# Reading a nanobody interface, one substitution at a time

The target is a PilZ domain protein from Lacipirellula limnantheis.

Target sequence: MLGLSAQANVISSAWEAADERTAMPPSAMGSFFAAMGATPRCAVSRRSFHRYYMRSRALLIQGERVYAVYTTDVSRHGVGFLAPRQLLPHERWTLQMFSGAKYEVLIKRCRRQSNQCFACGGRFTPASAPTAPSASLP

Starting nanobody: QVQLVESGGGLVQSGDSLRLSCTASGRLSSINLLGWYRQAPGKRRELVADIFDFGLTNYADSVKGRFTISRDNTKDTVYLQMNSLKPEDTAVYYCNAARLNSGADYWGKGTQVTVSS

A model of the two together, with the target as the first chain:
Amino acid sequence: MLGLSAQANVISSAWEAADERTAMPPSAMGSFFAAMGATPRCAVSRRSFHRYYMRSRALLIQGERVYAVYTTDVSRHGVGFLAPRQLLPHERWTLQMFSGAKYEVLIKRCRRQSNQCFACGGRFTPASAPTAPSASLP
Amino acid sequence: QVQLVESGGGLVQSGDSLRLSCTASGRLSSINLLGWYRQAPGKRRELVADIFDFGLTNYADSVKGRFTISRDNTKDTVYLQMNSLKPEDTAVYYCNAARLNSGADYWGKGTQVTVSS
């Protein structure tokens, strides 16, 4: 009924009910949610397409497994986030934003930061699930 | 497949405003990233602004505070509100739509914006 607000409430409830939740590391606690805008640019490459801070809660989903994650940054090509458990390269996960938007993410890196906190990066990738056959009209 | 048609360009004076529109033949709700790019004669095409389907917006430094990107999925349209226009904003403005998960990328044919001093 209320569109984005109602959807965000459903996803927030799923966050609280997630199988595992990321523990925010001490080094990130102070200013994590305050970070906004473009991440620092390399002085040599002023015109490159940059990453932007995106500090919010999200769900990371694979089959029936649901993890509560914190996103850190985003670009046209990929997303960074903190996860509660080690993820391996080439794993495929669905990242769902509180807006409801979903992205298929191929894991490229994962580094333990602290207990129940792993800094991960993934590349947006085509979904591997089969699509329904398209209807052909005469 | 998505076809994009830009409109709203024209000749204006320095300090004026213009609003560009880009209408898609498909639903914009299936597009993860929408953007406006511009290309002046003899220059490379550059990003002006983009907007993700979750609402995050980004702007080139040269247009921050003057330009605003927005999208209206009910009309399958993305807008670029351009205020306080300067002669250096003169360019062909292109609409871009991307499906990030497939790598699909669609471009409009462009609309000319000319800002005289």

Nobody has tested any of this at the bench: every structure and every effect on binding described here was computed by a structure prediction model.

## 1. Leucine 100 to methionine

The first variant changed leucine 100 to methionine in CDR3, the nanobody's third binding loop (residues are numbered sequentially along each chain). By the model, it was far less likely to bind. In the starting design, Leu100 packed against the target's Arg76 and Phe124. With Met100, the model could not place the nanobody on the target with any certainty. Both side chains are nonpolar and similar in size, so the contacts do not explain so large a fall. The starting design remained the baseline.

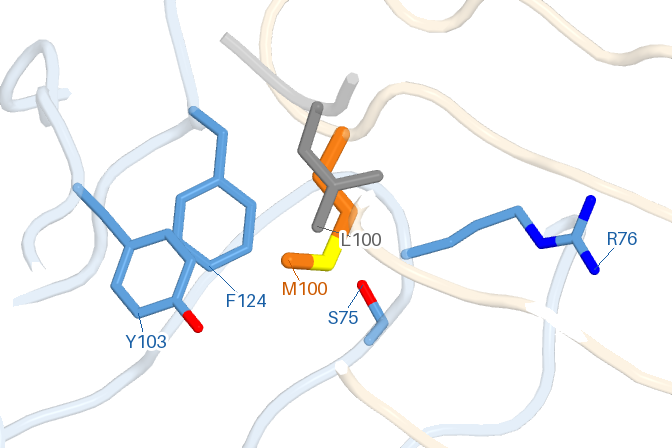
Leucine 100 to methionine, with the old side chain in gray, the new one in orange and the target's Ser75, Arg76, Tyr103 and Phe124 in blue. Each close-up shows one of several predicted models, with close polar atoms joined by dashes; the text follows the consensus of the predictions, so the two can differ.

## 2. Phenylalanine 52 to alanine

The next substitution, phenylalanine 52 to alanine, was in CDR2. Predicted affinity fell sharply. Phe52 had rested its ring against the target's Val74, a nonpolar partner. Alanine keeps only a stub of that side chain, and no dependable placement on the target came back. The likely reason is lost nonpolar surface, which alanine is too small to replace. The baseline did not change.

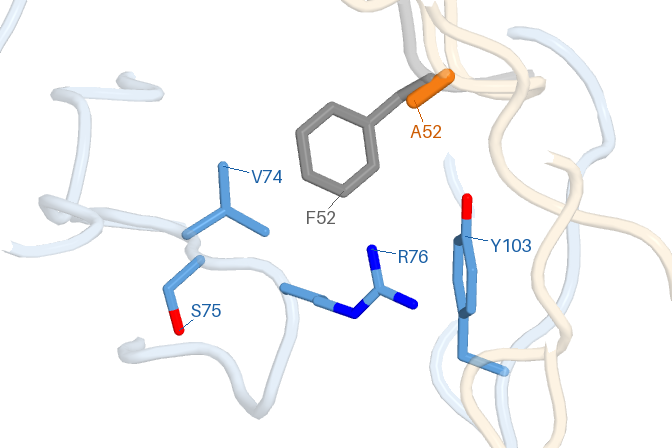
Phenylalanine 52 to alanine, laid onto the earlier design's pose, near the target's Val74, Ser75, Arg76 and Tyr103.

## 3. Asparagine 58 to glycine

Also in CDR2, asparagine 58 was changed to glycine. This variant was more likely to bind, by the model, and became the new baseline. Asn58 had packed on the target's Tyr52, while Gly58 only grazed it. Neighboring residues made up the difference: the nanobody's Leu47 now packed on the target's His50, Asp50 formed a hydrogen bond to Tyr52, and Phe52 packed on Tyr52 too. Removing a side chain here may have let those neighbors sit closer.

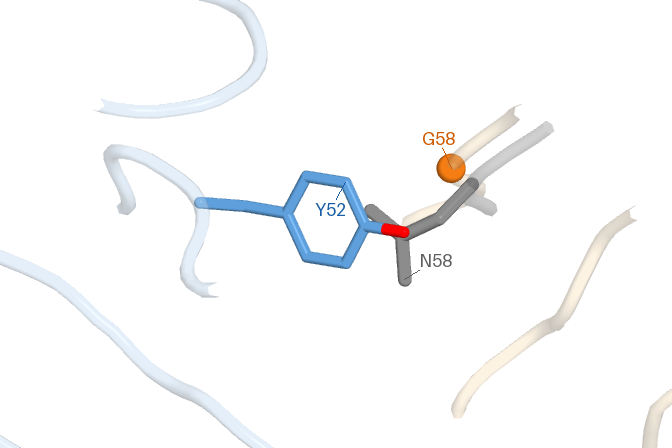
Asparagine 58 to glycine, beside the target's Tyr52.

## 4. Asparagine 101 to arginine

Here asparagine 101, in CDR3, became arginine. Computed binding dropped a long way. Asn101 had packed on the target's Tyr103, Glu104 and Thr125, and its side chain had hydrogen-bonded to the backbone of Glu104 and Thr125. Arg101 kept none of this, bonding instead to the backbone of the target's Lys102. In CDR2, Phe52 also lost its packing on Tyr52. One bond in place of several contacts may account for the fall, at least in this setting. The baseline stood.

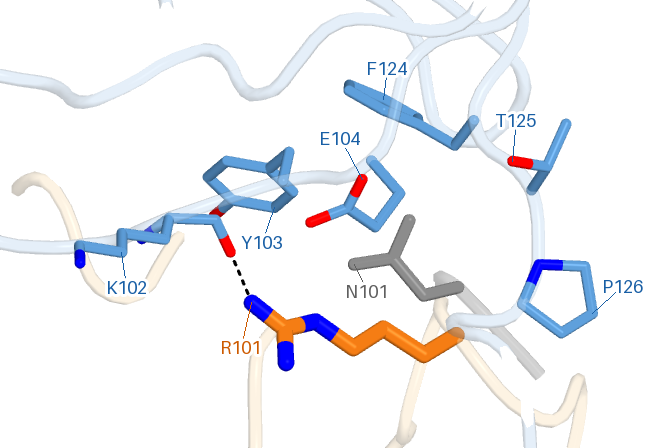
Asparagine 101 to arginine, with the target's Lys102, Tyr103, Glu104, Phe124, Thr125 and Pro126.

## 5. Asparagine 32 and phenylalanine 52 to isoleucine, glycine 103 and aspartate 105 to asparagine

Four substitutions came together: asparagine 32 to isoleucine in CDR1, phenylalanine 52 to isoleucine in CDR2, and glycine 103 and aspartate 105 to asparagine in CDR3. The model rated the variant far less likely to bind, and could not settle on how it would sit. In the baseline, Asn32 packed on the target's Tyr103, Phe52 covered Tyr52, Val74 and Ser75, and Asp105 formed a salt bridge with Arg76; Gly103 had no lasting contact. Asparagine is uncharged and cannot form that salt bridge, a plausible part of the loss, but the four effects cannot be separated. The baseline was kept.

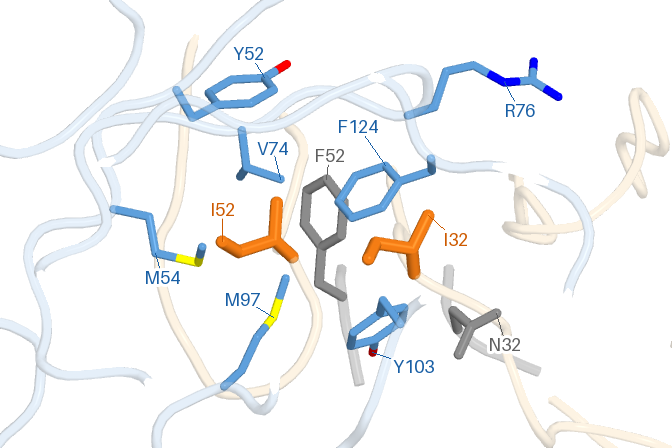
Phenylalanine 52 and asparagine 32 to isoleucine, near the target's Tyr52, Val74, Arg76 and Tyr103.

## 6. Asparagine 96 to leucine

Asparagine 96, at the start of CDR3, was replaced by leucine. Predicted affinity was essentially unchanged. Asn96 had only brushed the target's Arg76, whereas Leu96 packed on Phe49, a sensible match between nonpolar side chains. Around it, Ala98 gained packing on Arg76, and the backbones of Arg99 and Leu100 formed hydrogen bonds to the same residue. Against that, the nanobody's Tyr37 lost its hydrogen bond to Arg76, so gains and losses may have roughly cancelled. The substitution was not carried forward.

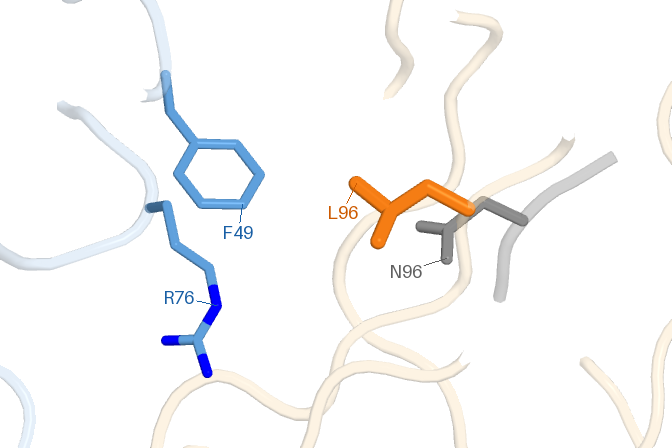
Asparagine 96 to leucine, with the target's Phe49 and Arg76.

## 7. Asparagine 32 to glycine, asparagine 96 to leucine, arginine 99 to asparagine, leucine 100 to methionine

This variant combined asparagine 32 to glycine in CDR1 with three CDR3 substitutions: asparagine 96 to leucine, arginine 99 to asparagine and leucine 100 to methionine. Computed binding went up, and all four became part of the new baseline.

Gly32 gave up most of Asn32's contact with the target's Tyr103. Leu96 packed on Phe49, and the backbones of Asn99 and Met100 both hydrogen-bonded to Arg76. Met100 also packed on Arg76, Tyr103 and Phe124. Leu33 reached Phe49, Leu56 reached Met54 and Ala98 reached Arg76. The costs were Tyr37's bond to Arg76 and some of Asn101's contacts with Glu104 and Thr125. Added nonpolar packing may have helped, though no single substitution can take the credit.

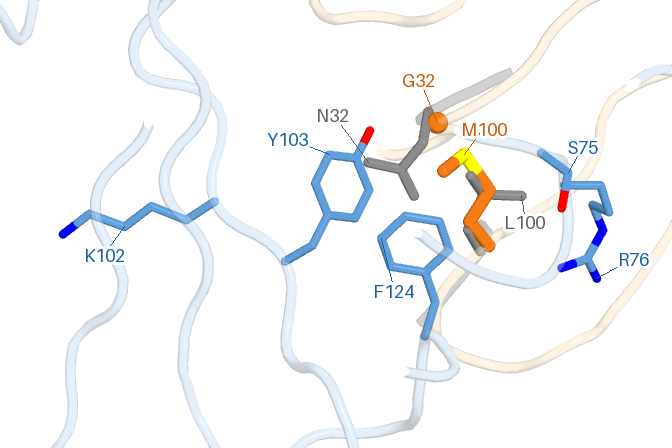
Leucine 100 to methionine and asparagine 32 to glycine, near the target's Arg76, Tyr103 and Phe124.

## 8. Tyrosine 59 to arginine

Tyrosine 59, at the edge of CDR2, was changed to arginine. By the model, the variant was about as likely to bind as the baseline, which stayed in place. Tyr59 had just grazed the target's Tyr52, and so did Arg59. A side chain with so little contact probably has little say in binding, even when its charge changes.

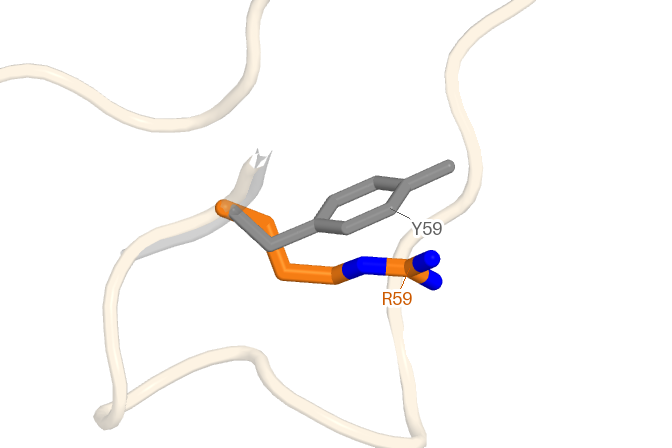
Tyrosine 59 to arginine, with no target residue close enough to be drawn.

## 9. Leucine 33 to lysine, aspartate 50 to valine, glycine 58 to aspartate, asparagine 101 to threonine

The substitutions were leucine 33 to lysine in CDR1, aspartate 50 to valine and glycine 58 to aspartate in CDR2, and asparagine 101 to threonine in CDR3. Predicted affinity fell heavily. Leu33 had packed on the target's Phe49 and Arg76; Lys33 only skimmed Arg47 and Arg76. Val50 still packed on Tyr52 but lost Asp50's hydrogen bond. Asp58 packed on Tyr52, and Thr101 on Thr125. Elsewhere, Phe52 lost Ser75, Leu56 lost Met54 and Leu96 lost Phe49. Placing a positive lysine near two arginines probably hurt, but its share is unknown. The baseline held.

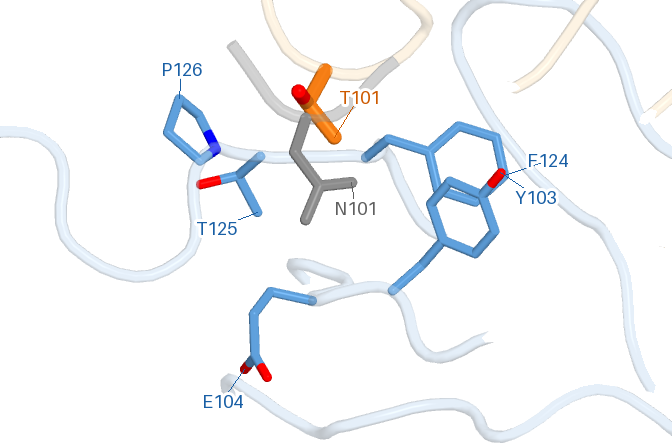
Asparagine 101 to threonine, with the target's Tyr103, Glu104, Phe124, Thr125 and Pro126.

## 10. Glycine 32 and glycine 58 to asparagine, asparagine 99 to histidine, methionine 100 to leucine

Glycine 32 in CDR1 and glycine 58 in CDR2 went back to asparagine, while in CDR3 asparagine 99 became histidine and methionine 100 returned to leucine. The variant was far less likely to bind, by the model. Some contacts actually grew: Asn32 packed on the target's Tyr103, Asn58 on Tyr52, and Asn101 regained Glu104 and Thr125. But the backbone bonds from positions 99 and 100 to Arg76 vanished, Leu33 left Phe49, and Asp50 lost both its packing on Tyr52 and its hydrogen bond to it. Those losses may have outweighed the gains. The baseline was unchanged.

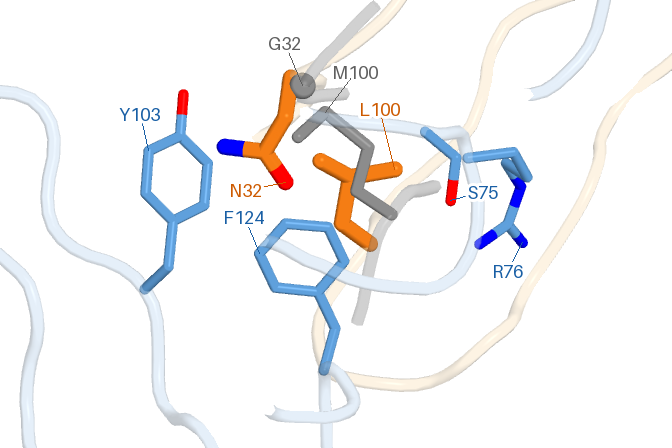
Methionine 100 to leucine and glycine 32 to asparagine, near the target's Ser75, Arg76, Tyr103 and Phe124.

## 11. Tyrosine 59 to serine, asparagine 101 to arginine

Tyrosine 59 was changed to serine in CDR2, and asparagine 101 to arginine in CDR3. Computed binding rose, making this variant the new baseline. Ser59, like Tyr59, hardly met the target's Tyr52. Arg101 exchanged Asn101's scattered light contacts for packing on Tyr103 and a side-chain hydrogen bond to the backbone of Lys102. Arginine had fared badly here in trial 4, without the packing on Tyr103. That packing may be what differs, though the surrounding sequence had changed as well.

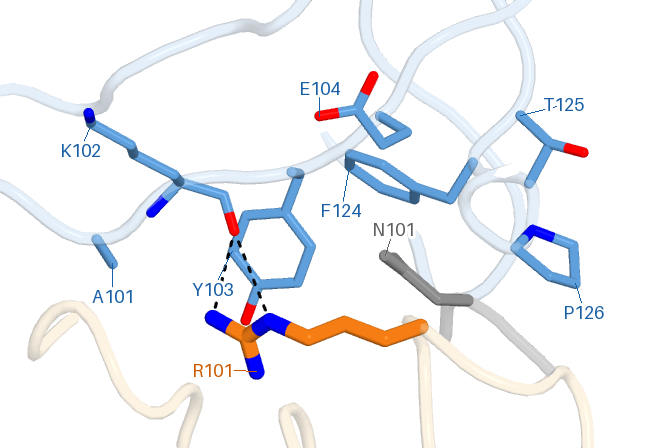
Asparagine 101 to arginine, with the target's Lys102, Tyr103, Glu104 and Thr125.

## 12. Arginine 101 to glutamate, serine 102 to arginine

Two neighbors in CDR3 changed: arginine 101 to glutamate and serine 102 to arginine. Predicted affinity went down. Glu101 packed on the target's Tyr103 and Thr125, and its side chain bonded to the backbone of Glu104 rather than Lys102. Position 102 merely brushed Pro126 before and after. Met100's backbone also gained a bond to Arg76, so contacts were not scarce. Bringing a negative side chain close to the target's own Glu104 may have been unfavorable. The baseline stayed.

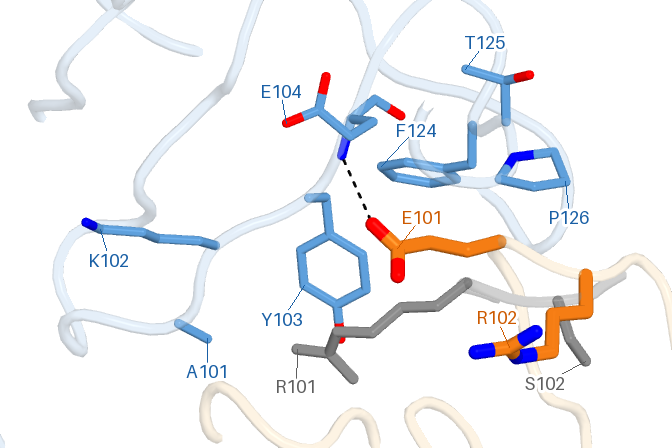
Arginine 101 to glutamate and serine 102 to arginine, with the target's Lys102, Tyr103, Glu104, Thr125 and Pro126.

## 13. Leucine 33 to phenylalanine, glycine 58 to leucine

This variant paired leucine 33 to phenylalanine in CDR1 with glycine 58 to leucine in CDR2. The model made it far less likely to bind. Phe33 held on to the target's Arg76 but lost Phe49, and Leu96 lost Phe49 too. Leu58 packed on Ala38 and Tyr52, yet the backbone bond from Gly103 to Arg76 disappeared. The nanobody's Arg44 moved away from the like-charged Arg46, which should have helped. Extra bulk at both positions may have disturbed the fit. The baseline remained.

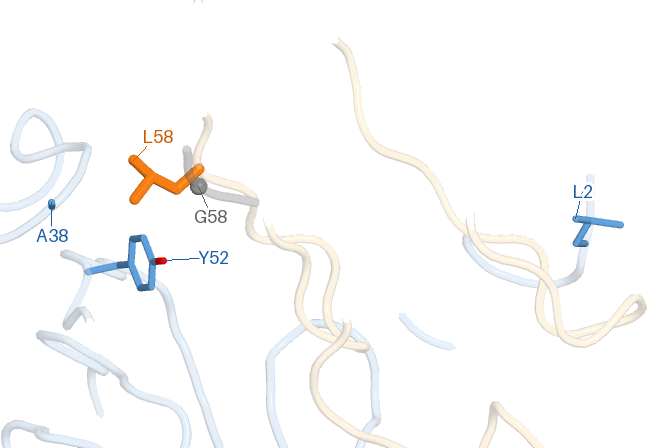
Glycine 58 to leucine, with the target's Leu2, Ala38 and Tyr52.

## 14. Leucine 33 to phenylalanine, aspartate 50 to isoleucine

Leucine 33 to phenylalanine appeared again, now with aspartate 50 to isoleucine in CDR2. Computed binding fell steeply. Phe33 again kept the target's Arg76 and lost Phe49. Ile50 packed on Tyr52 without Asp50's hydrogen bond, which its nonpolar side chain cannot make, and Phe52 and Leu56 both came away from Tyr52. The missing bond is a likely contributor, but not an isolated one. The baseline carried on.

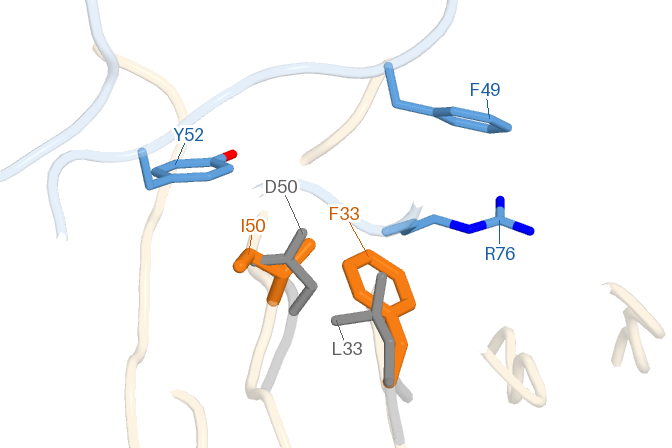
Leucine 33 to phenylalanine and aspartate 50 to isoleucine, with the target's Phe49, Tyr52 and Arg76.

## 15. Leucine 56 to tryptophan

In CDR2, leucine 56 was changed to tryptophan. The variant was less likely to bind, by the model. Leu56 had packed on the target's Tyr52 and Met54. Trp56 kept Met54, added Leu4 and Phe98, and hydrogen-bonded to the backbone of Tyr53, but lost Tyr52. On contacts alone this looks like a gain, so they do not explain the result. The baseline was retained.

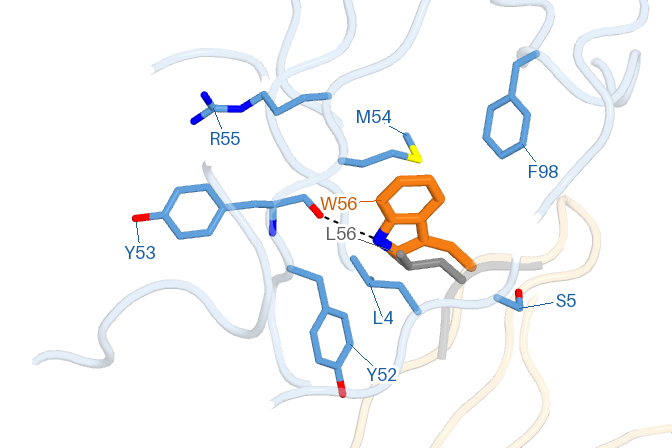
Leucine 56 to tryptophan, with the target's Leu4, Tyr52, Tyr53, Met54 and Phe98.

## 16. Glycine 32 to tyrosine, aspartate 53 to threonine, phenylalanine 54 to isoleucine, alanine 98 to glutamine

Glycine 32 became tyrosine in CDR1, aspartate 53 threonine and phenylalanine 54 isoleucine in CDR2, and alanine 98 glutamine in CDR3. Predicted affinity collapsed, with no trustworthy placement. In the baseline, Asp53 packed on and hydrogen-bonded to the target's Tyr103, Phe54 packed on Met54, Val74, Met97 and Tyr103, and Ala98 packed on Arg76. Losing Phe54's aromatic ring may have mattered, but all four substitutions are suspects. The baseline survived.

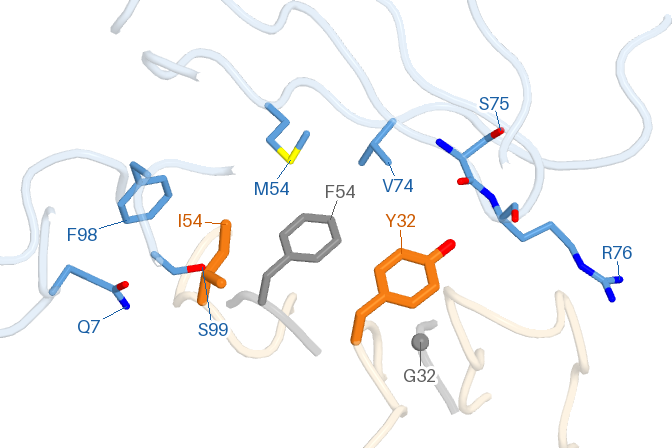
Phenylalanine 54 to isoleucine and glycine 32 to tyrosine, near the target's Met54, Val74, Arg76 and Phe98.

## 17. Aspartate 50 to serine, phenylalanine 54 to methionine, leucine 96 to phenylalanine, aspartate 105 to glycine

Aspartate 50 to serine and phenylalanine 54 to methionine, both in CDR2, joined leucine 96 to phenylalanine and aspartate 105 to glycine in CDR3. By the model, binding became far less likely, and the pose was again unreliable. At stake were Asp50's bond to the target's Tyr52, Phe54's broad nonpolar packing, Leu96's hold on Phe49 and Asp105's salt bridge with Arg76. Glycine has no charge to offer Arg76, one probable loss among several. The baseline stayed put.

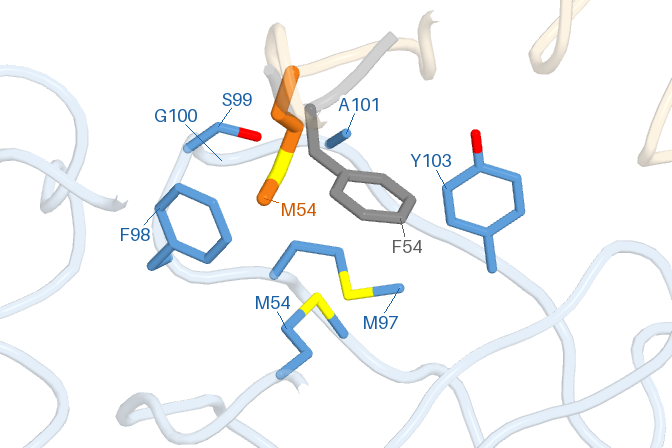
Phenylalanine 54 to methionine, laid onto the earlier design's pose, near the target's Met54, Met97, Phe98 and Tyr103.

## 18. Phenylalanine 54 to glycine, glycine 58 to valine, leucine 96 to phenylalanine, aspartate 105 to asparagine

The substitutions were phenylalanine 54 to glycine and glycine 58 to valine in CDR2, with leucine 96 to phenylalanine and aspartate 105 to asparagine in CDR3. Computed binding went down sharply, and the model found no position it could trust. Gly54 has no side chain to cover the target's Met54, Val74, Met97 and Tyr103, and Asn105 has no charge to pair with Arg76. Either could be to blame, as could the other two changes. The baseline was not replaced.

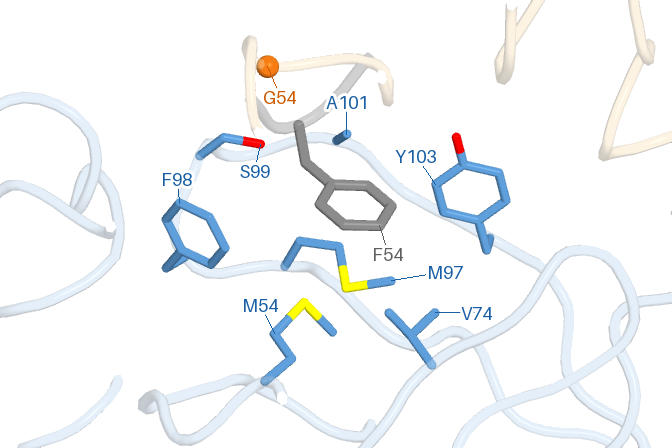
Phenylalanine 54 to glycine, laid onto the earlier design's pose, near the target's Met54, Val74, Met97 and Tyr103.

## The best design

The best design was the variant from trial 11, which the model rated far more likely to bind than the starting nanobody. It carries glycine 32, glycine 58, serine 59, leucine 96, asparagine 99, methionine 100 and arginine 101.

Final nanobody: QVQLVESGGGLVQSGDSLRLSCTASGRLSSIGLLGWYRQAPGKRRELVADIFDFGLTGSADSVKGRFTISRDNTKDTVYLQMNSLKPEDTAVYYCLAANMRSGADYWGKGTQVTVSS

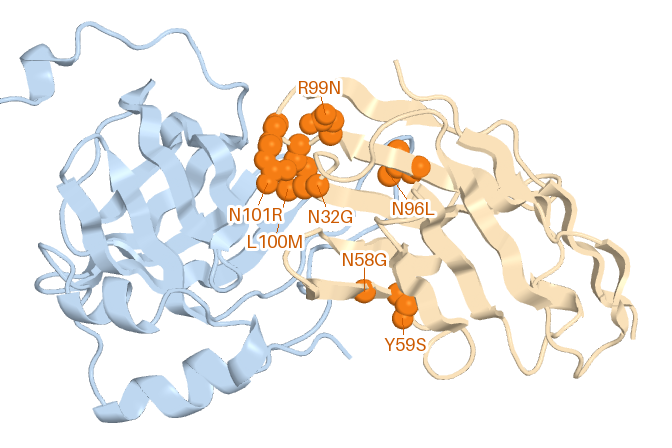
The whole final complex, with the target in pale blue, the nanobody in pale orange and the side chains that differ from the start as orange spheres.

## What this target wants from a binder

The predictions favor an aromatic, nonpolar CDR2. Phe52 has the clearest support, since alanine alone was costly there. Phe54 covers the most target residues, and isoleucine, methionine and glycine all appeared in failed variants, though always with other changes. Leucine looks better than tryptophan at position 56.

Around that core, the model favors acids at specific points: Asp50 for the target's Tyr52, Asp53 for Tyr103 and Asp105 for Arg76. Every variant that replaced one did far worse, but never through that change alone.

Small is favored at position 58, where glycine helped by itself and larger replacements appeared only in failed groups. Leucine suits position 33, beside Phe49 and Arg76; lysine and phenylalanine there came with heavy losses, again in company. Leucine 96 was neutral alone and part of a better group, while phenylalanine there appeared only in failures.

Positions 100 and 101 depend on their surroundings. Methionine 100 and arginine 101 each failed alone in an earlier background, then featured in improved variants. Glutamate at 101 is best avoided, with the caveat that it was tried only alongside arginine 102. Position 59 barely touches the target and seems tolerant.

Above all, the predictions advise against trading away the aromatic and acidic contacts, and against assuming that more contacts mean better binding.